# Mutational analysis of a nanobody designed against importin beta-like SAD2

The surface covered by the nanobody lay almost entirely on helices of importin beta-like SAD2 isoform X1 from Ipomoea nil, and mixed acidic side chains with aromatic and aliphatic ones. All structures and binding outcomes described here were computed predictions, and none was measured.

Target sequence, possibly a single domain: MNEVENEDLVSTLETIVDKFGEEMAPYALGLCQNLAAAFWKCINTAEADDPGALAAVGCLRAISTILESVSRLPHLFEQIEPTLFPIMRRMLTSDGQDVYEEVLEIVSYMTFYSPKISMNMWSLWPLMMEALADGAIDYFPNILVPLDNYMSRSTEHDLNYHG

Starting nanobody: QVQLQESGGGLVQAGGSLRLSCAASGNTLIINAMGWYRQAPGKEREFVAAIIPSGSTFYADSVKGRFTISRDNAKNTVYLQMNSLKPEDTAVYYCASLVRRYWGQGTQVTVSS

Computed backbone of the complex, before any changes:
């Protein structure tokens, strides 16, 4: 019941964010905070079967839509990161099998658009490597993009030191 | 407002070549992280090739050495050059973003023996 309401709300949010774009910027942090709270509620109340996974997926997809809409405002990514980092860290383990694709999408936006990759975001790199080694082959196309983002930022870092 | 449009499909004899195009619009991350997928009649859609923002390319084993993915950043267009075509390459080919599900309409490729 709450899962169906959450899916309708998430779909409505995606439509509104798509329509208004960067005009959502003043609300982006607050919306991400609310969606993250809803995500944790879905995860913490989910049963062994899959009743909460659809609502959790919806929350993450809505977060990604917000990140896409404010992609030209890199400073917001630094402000939003503390809200999203616990989700990314927790879900890049075996706990996150049902939402790996959605989490990888969020990591892609954070690593591509942020002004730089923070120490917290760098700490996600070994988790992604462990996921890939442990059978993330099913996510191979999805993991390519965040990996490329990390490697590009590492290369820029090395070039700046030598330049 | 991501939009993808495939073109370049058609009928070709085995051993021939085709070049598919995918014109893309959207944000920079999405349009620079693109792939080709295909779906043959009665089968599931399968990965064919990808190009990621760094320019690195990836291919399914069944097409390595025969297909080449490339990108023209000035035109926001991704290409799939298909050489040495075989009847089993017959499918509807779709371009798509690797980051989020944005699919084109597909273009039919038919390889006759």
């Amino acid at each position: 019941m709450n899962e169906v309401e959450n899916e309708d709300l998430v779909s409505t949010l995606e439509t509104i964010v798509d329509k208004f774009g960067e005009e959502m910027a003043p609300y982006a942090l607050g919306l991400c905070q609310n969606l993250a709270a809803a995500f944790w509620k879905c995860i913490n109340t989910a049963e062994a079967d899959d009743p909460g996974a659809l609502a959790a997926v919806g929350c993450l997809r809505a977060i990604s839509t917000i990140l896409e809409s404010v992609s030209r405002l890199p400073h917001l990514f630094e402000q939003i990161e503390p809200t999203l980092f616990p989700i990314m860290r927790r879900m890049l383990t075996s706990d996150g099998q049902d939402v790996y694709e959605e989490v990888l999408e969020i990591v892609s936006y954070m690593t591509f658009y942020s002004p730089k990759i923070s120490m917290n975001m760098w700490s996600l790199w070994p988790l992604m490597m462990e996921a890939l080694a442990d059978g993330a082959i099913d996510y191979f196309p999805n993991i390519l993009v965040p990996l490329d983002n990390y490697m590009s930022r590492s290369t820029e870092h090395d070039l700046n030191y030598h330049g | 407002q991501v939009q993808l449009q495939e073109s370049g499909g058609g009928l070709v004899q085995a051993g021939g070549s085709l070049r598919l195009s995918c014109a893309a619009s959207g944000n920079t991350l999405i349009i620079n992280a693109m792939g080709w997928y295909r779906q043959a009649p009665g089968k599931e859609r399968e990965f064919v090739a990808a190009i990621i923002p760094s320019g690195s390319t990836f291919y399914a084993d069944s097409v390595k050495g025969r297909f080449t993915i490339s990108r023209d950043n000035a035109k926001n267009t991704v290409y799939l050059q298909m050489n040495s075509l075989k009847p089993e390459d017959t499918a509807v080919y779709y371009c798509a973003s690797l980051v989020r599900r944005y699919w084109g309409q597909g273009t039919q490729v038919t390889v006759s023996s």

Residues were numbered sequentially along each chain, without an antibody scheme. Of the nanobody's binding loops, CDR1 initially lay against target Ser108, Tyr109, Phe112 and Tyr113, CDR2 met target Leu144 and Asp148, and CDR3 reached target Val145 and a group of glutamates. Each step modified the current lead, the best design up to that point.

## 1. Position 53 in CDR2

The mutation p.Pro53Gly was predicted to strengthen binding and was carried forward. The proline had only grazed target Asp148 and Asn149, and the glycine merely grazed Asp148, so the contacts did not explain the gain. Removing the rigid ring may have let the loop settle more comfortably.

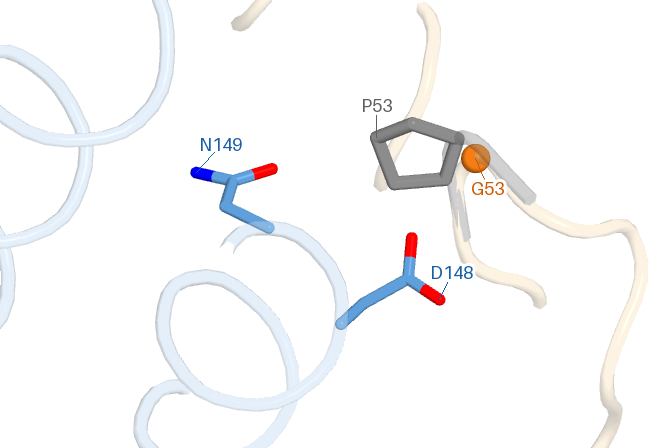
The p.Pro53Gly site, with the old side chain in gray, the new residue in orange, and target Asp148 and Asn149 in blue. Only one of the repeated predictions is pictured each time, with dashes for its possible hydrogen bonds; the text goes by what most predictions agree on, which may be fewer bonds.

## 2. Position 99 in CDR3

With p.Val99Lys, predicted binding weakened sharply, and the current lead was kept. The valine had packed against target Val145, whereas the variant could not be placed reliably. A long, charged side chain was probably ill suited to this nonpolar contact.

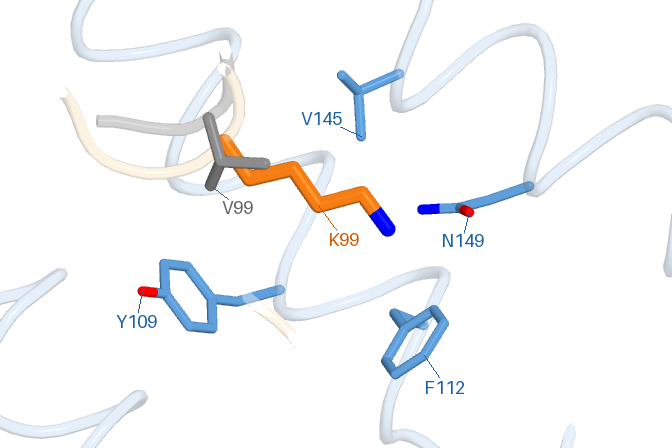
The p.Val99Lys variant laid onto the earlier pose, with target Tyr109, Phe112, Val145 and Asn149.

## 3. Position 102 in CDR3

Introducing p.Tyr102Glu left predicted binding about the same, and it was not adopted. The tyrosine had brushed target Glu68, while the glutamate found no stable partner. Nanobody Thr28 lost its packing against target Phe112, and nanobody Arg100 its salt bridge to target Glu14, at no evident cost.

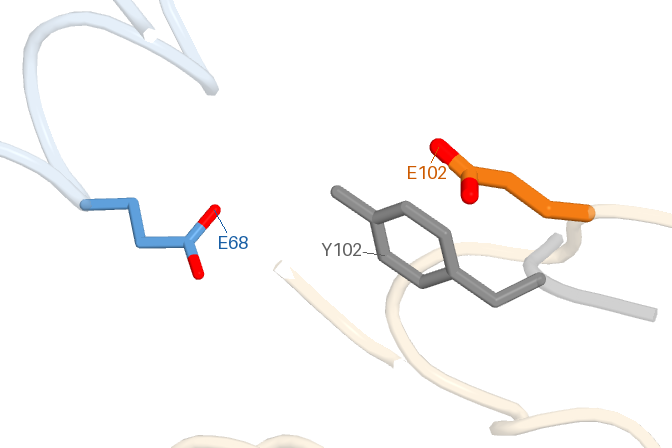
The p.Tyr102Glu site with target Glu68.

## 4. Positions 29, 100 and 102

Together, p.Leu29Arg in CDR1 and p.Arg100Tyr and p.Tyr102Arg in CDR3 were predicted to weaken binding greatly, and were discarded. Nanobody Leu29 had nestled among target Ser108, Tyr109, Phe112 and Tyr113. Nanobody Arg100 had formed salt bridges with target Glu14 and Glu105 and a hydrogen bond to Thr65. The variant had no dependable pose, plausibly because it put charge into an aromatic patch while withdrawing it from an acidic one.

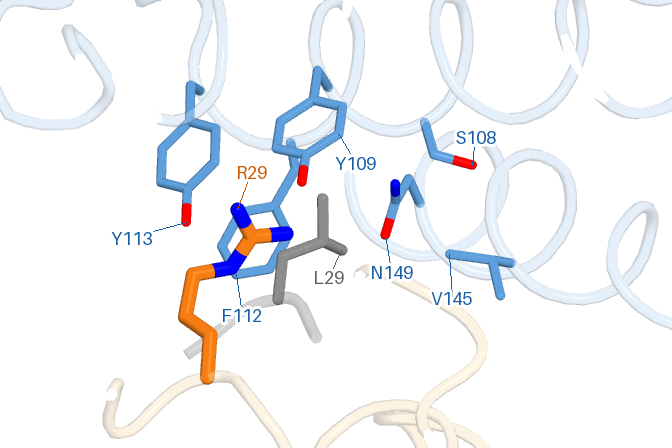
The p.Leu29Arg mutation overlaid on the earlier pose, with target Ser108, Tyr109, Phe112, Tyr113, Val145 and Asn149.

## 5. Positions 53, 54 and 58

The CDR2 mutations p.Gly53His, p.Ser54Lys and p.Phe58Met markedly weakened predicted binding and were dropped. Nanobody Ser54 had hydrogen-bonded to target Asp148 through backbone and side chain, and nanobody Phe58 had rested on target Leu144. No convincing complex emerged. Loss of the serine hydroxyl or crowding of the loop could have been responsible, but the effects were not separated.

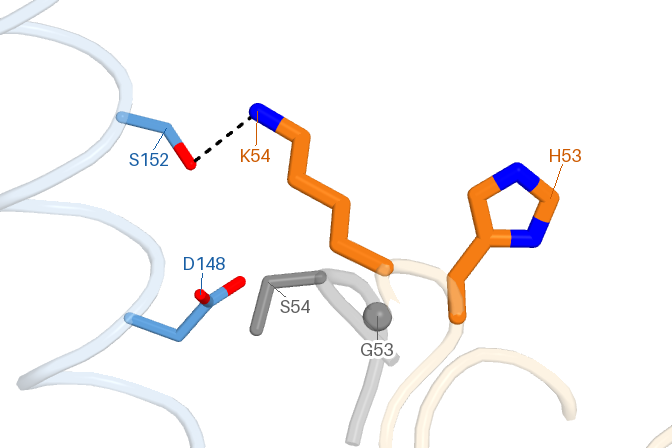
The p.Ser54Lys and p.Gly53His sites with target Asp148 and Ser152.

## 6. Positions 27, 29 and 98

Binding was predicted to weaken severely with p.Asn27Asp and p.Leu29Thr in CDR1 plus p.Leu98Ile in CDR3, so the current lead stood. The variant's placement was uncertain. Aspartate may have been repelled by target Glu68, which the asparagine had skimmed. Threonine offered less nonpolar surface to the target's aromatic patch, and isoleucine may have disturbed the leucine's packing against target Val145.

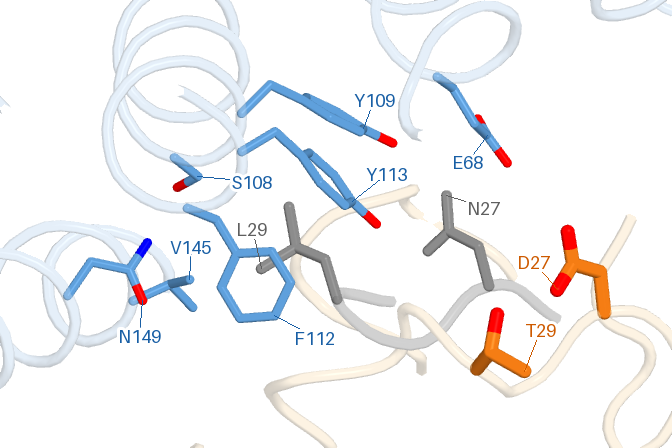
The p.Leu29Thr and p.Asn27Asp mutations laid onto the earlier pose, with target Glu68, Ser108, Tyr109, Phe112, Tyr113, Val145 and Asn149.

## 7. Positions 28, 54 and 56

Combining p.Thr28Gly in CDR1 with p.Ser54Thr and p.Ser56Val in CDR2 was predicted to weaken binding, and the set was rejected. Nanobody Thr54 preserved the hydrogen bonding to target Asp148 and added packing, while position 56 stayed out of steady contact. The glycine gave up the threonine's packing against target Phe112, a possible but unisolated cause.

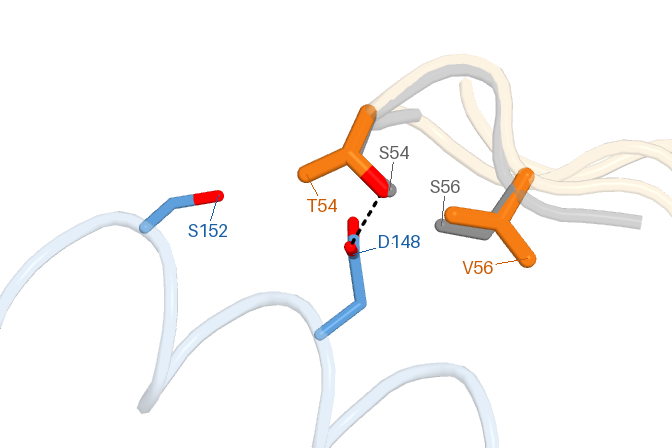
The p.Ser54Thr and p.Ser56Val sites with target Asp148 and Ser152.

## 8. Position 102 revisited

The mutation p.Tyr102Lys made no appreciable difference to predicted binding and was not retained. Despite its complementary charge, the lysine did not engage target Glu68, which the tyrosine had lightly touched. Tolerance of either charge suggested that this position contributed little.

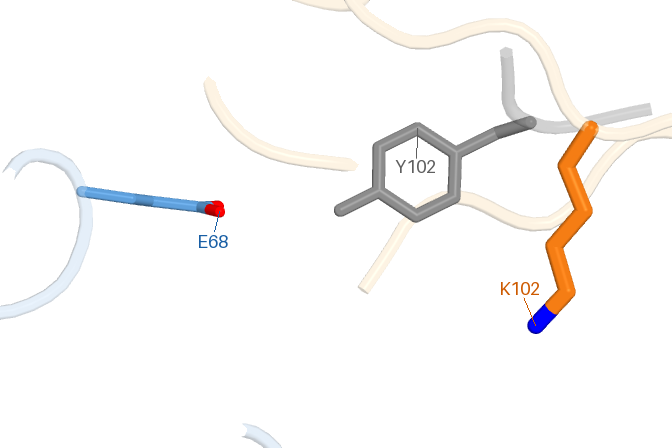
The p.Tyr102Lys site with target Glu68.

## 9. Positions 28, 33 and 52

Together, p.Thr28Pro and p.Ala33Asn in CDR1 and p.Ile52Leu in CDR2 were predicted to strengthen binding, and this variant became the current lead. The proline maintained packing against target Phe112. The asparagine settled against target Val145, which alanine had scarcely reached, and the leucine added target Leu144 to the existing contact with Asp148.

Elsewhere, nanobody Phe47 and Arg100 gained packing against target Phe140 and Ser64, respectively, and nanobody Arg101 hydrogen-bonded to target Asn142. A closer overall fit seemed likely, although no single mutation could be credited.

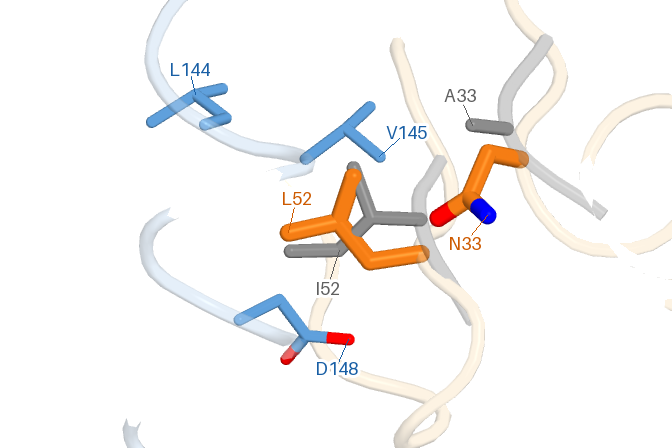
The p.Ile52Leu and p.Ala33Asn sites with target Leu144, Val145 and Asp148.

## 10. Position 58 in CDR2

Predicted binding was essentially unchanged by p.Phe58Tyr, and the current lead stayed in place. Both rings lay against target Leu144, and the added hydroxyl brought no new interaction.

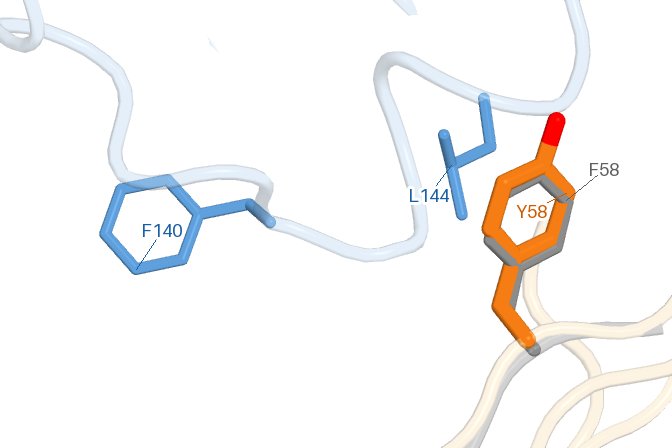
The p.Phe58Tyr site with target Phe140 and Leu144.

## 11. Positions 29, 56 and 100

One mutation in each loop, p.Leu29Gln, p.Ser56Lys and p.Arg100Lys, weakened predicted binding, and none was kept. The glutamine remained against the target's aromatic patch and hydrogen-bonded to the backbone of target Ser108, while nanobody Lys56 gained a salt bridge to target Asp148.

Nanobody Lys100, however, retained only the salt bridge to target Glu68 and packing against Glu105. Gone were the arginine's bridges to target Glu14 and Glu105 and its hydrogen bond to Thr65. Arginine's broad guanidinium group can engage more partners than lysine's amine, which may explain part of the decline.

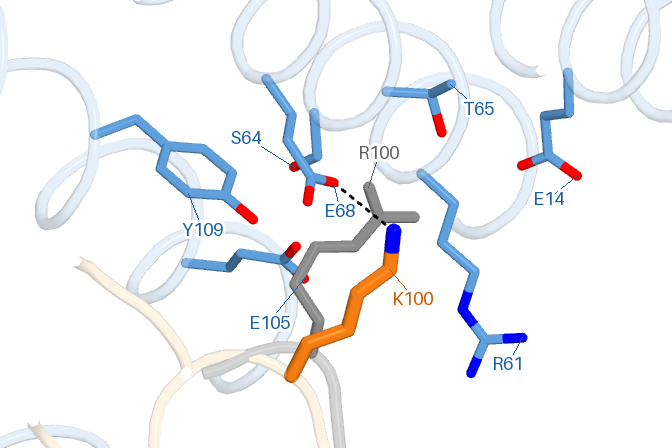
The p.Arg100Lys site with target Glu14, Arg61, Ser64, Thr65, Glu68, Glu105 and Tyr109.

## 12. Positions 29, 52 and 56

A large predicted weakening followed p.Leu29Ala in CDR1 with p.Leu52Ile and p.Ser56Gly in CDR2, and the variant was set aside. The alanine held none of the leucine's contacts, and neighboring nanobody Asn27 and Pro28 lost their hydrogen bonds and packing, respectively. Because the isoleucine still met target Leu144 and Asp148, and the serine had been peripheral, the loosening of CDR1 was the likeliest cause.

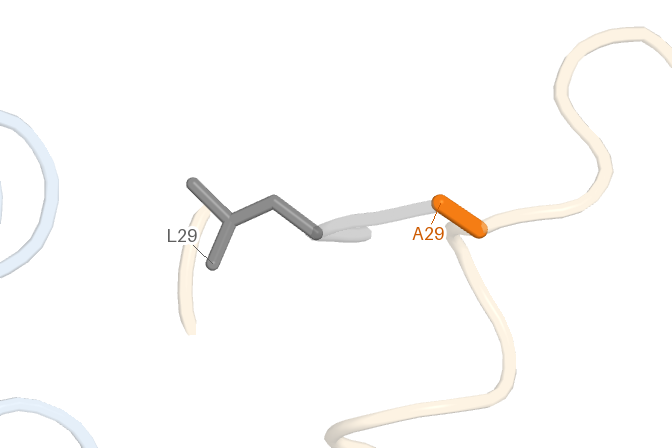
The p.Leu29Ala site, with the old nanobody laid onto the new pose and no target residue near enough to draw.

## 13. Position 30 in CDR1

The mutation p.Ile30Leu was predicted neither to strengthen nor to weaken binding noticeably, and was not adopted. Both side chains only skirted target Tyr109, with leucine also brushing Glu68. Nanobody Gln1 gained a backbone hydrogen bond to target Glu68 as nanobody Asn27 lost its own bond there, among several shifts that apparently balanced out.

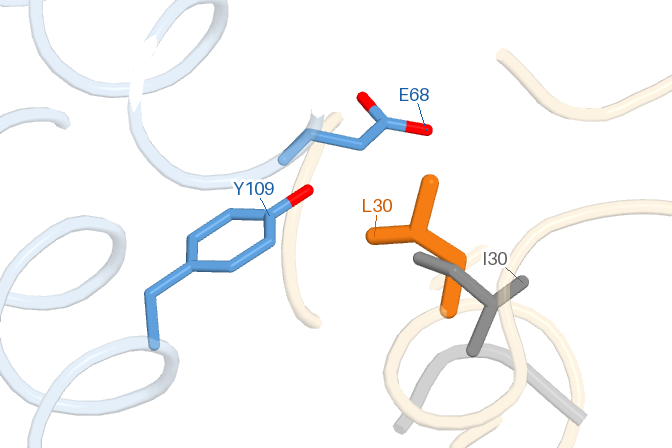
The p.Ile30Leu site with target Glu68 and Tyr109.

## 14. Positions 30, 32 and 33

Within CDR1, p.Ile30Ser, p.Asn32Pro and p.Asn33Ala were predicted to weaken binding greatly, leaving the current lead unchanged. The new residues contacted target Tyr113, Phe112 and Val145, respectively. Yet nanobody Asn27 lost its hydrogen bonds to target Glu68 and Tyr113, and nanobody Pro28 its packing against target Phe112, suggesting an unfavorable rearrangement of the loop.

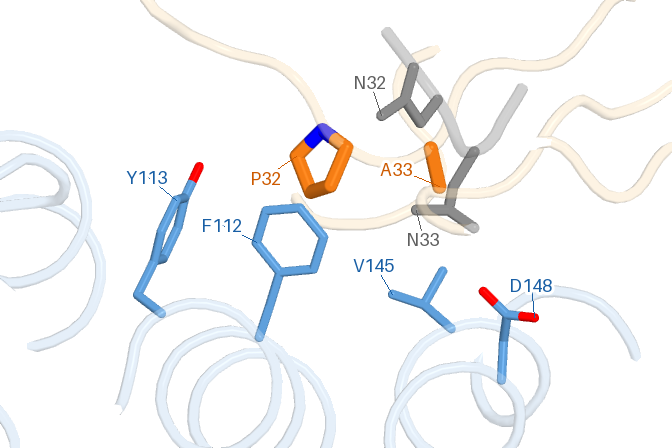
The p.Asn33Ala and p.Asn32Pro sites with target Phe112, Tyr113, Val145 and Asp148.

## 15. Position 98 in CDR3

Predicted binding weakened steeply with p.Leu98Tyr, which was discarded. The leucine had packed against target Pro141 and Val145, but the tyrosine kept only Pro141. Nanobody Leu29 also lost its backbone hydrogen bond to target Tyr113, so the bulkier ring may have shifted the wider interface.

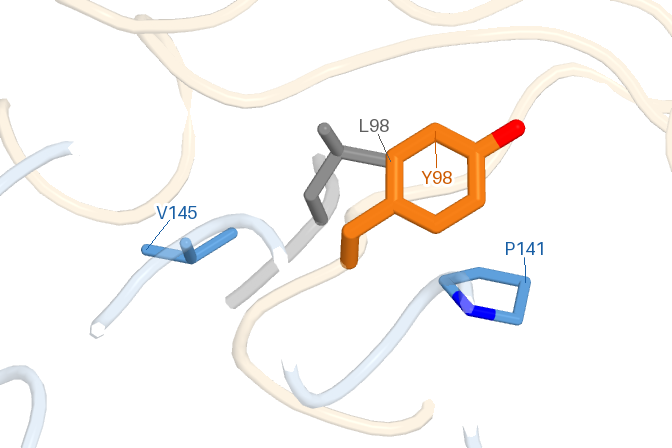
The p.Leu98Tyr site with target Pro141 and Val145.

## 16. Position 32 in CDR1

On its own, p.Asn32Pro was predicted to weaken binding severely and was rejected. The asparagine had made only glancing contact with target Phe112, yet the variant lacked a reliable pose. Proline restricts the backbone and removes its amide hydrogen, so it probably distorted CDR1, perhaps in step 14 as well.

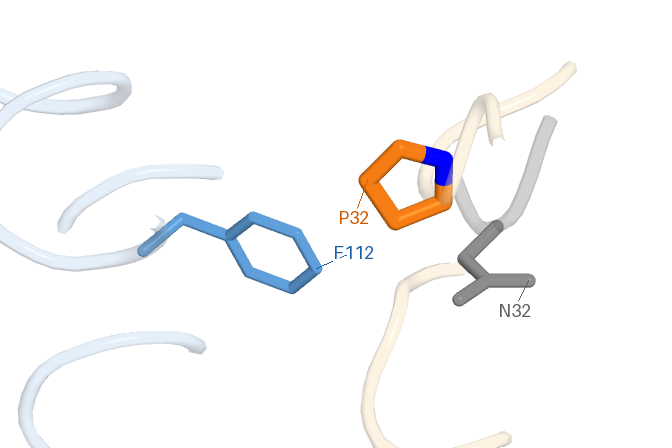
The p.Asn32Pro site with target Phe112.

## 17. Positions 30, 31 and 58

Combining p.Ile30Leu and p.Ile31Val in CDR1 with p.Phe58Tyr in CDR2 was predicted to strengthen binding, and all were kept. The tyrosine now packed against target Ile137 as well as Leu144, while nanobody Leu30 remained marginal and position 31 stayed without a steady partner. The mutations at 30 and 58 had each been neutral alone, pointing to an indirect effect of the valine or to the combination. The contacts could not distinguish these possibilities.

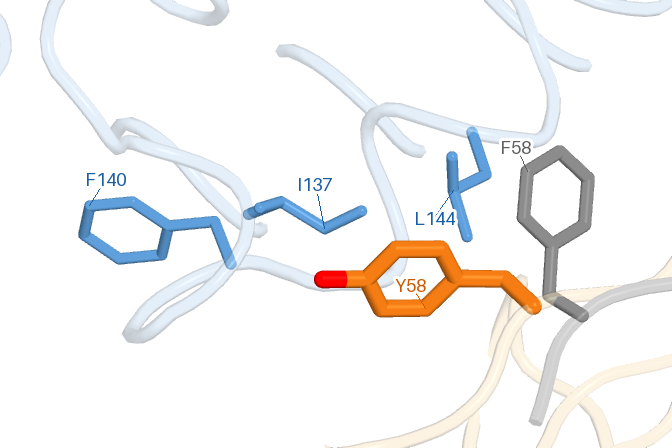
The p.Phe58Tyr site with target Ile137, Phe140 and Leu144.

## The resulting design and the target's preferences

The best design came from step 17 and was predicted to bind far more strongly than the starting nanobody. It carried p.Thr28Pro, p.Ile30Leu, p.Ile31Val, p.Ala33Asn, p.Ile52Leu, p.Pro53Gly and p.Phe58Tyr, and its interface was modelled with confidence.

Final nanobody: QVQLQESGGGLVQAGGSLRLSCAASGNPLLVNNMGWYRQAPGKEREFVAAILGSGSTYYADSVKGRFTISRDNAKNTVYLQMNSLKPEDTAVYYCASLVRRYWGQGTQVTVSS

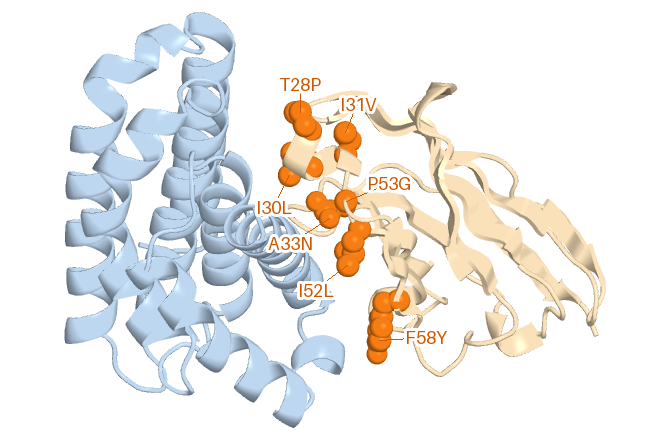
The whole final complex, with the target in pale blue, the nanobody in pale orange and side chains differing from the start as orange spheres.

The predictions favored nonpolar nanobody side chains of moderate size: Leu29 in the target's aromatic patch, and Leu98 and Val99 against target Val145. Among polar contacts, they favored arginine at 100, facing target Glu105 and Thr65, and a small hydroxyl-bearing residue at 54, facing target Asp148. The evidence for positions 29, 54 and 100 came only from combined mutations.

Glycine was preferred at nanobody position 53. Nanobody Pro28, Asn33, Leu52 and Tyr58 belonged to favorable combinations and together covered target Phe112, Ile137, Leu144 and Val145, while position 102 tolerated either charge. The predictions argued against lysine at 99, tyrosine at 98 and proline at 32 and, less directly, against a small, polar or charged replacement for the nanobody's Leu29.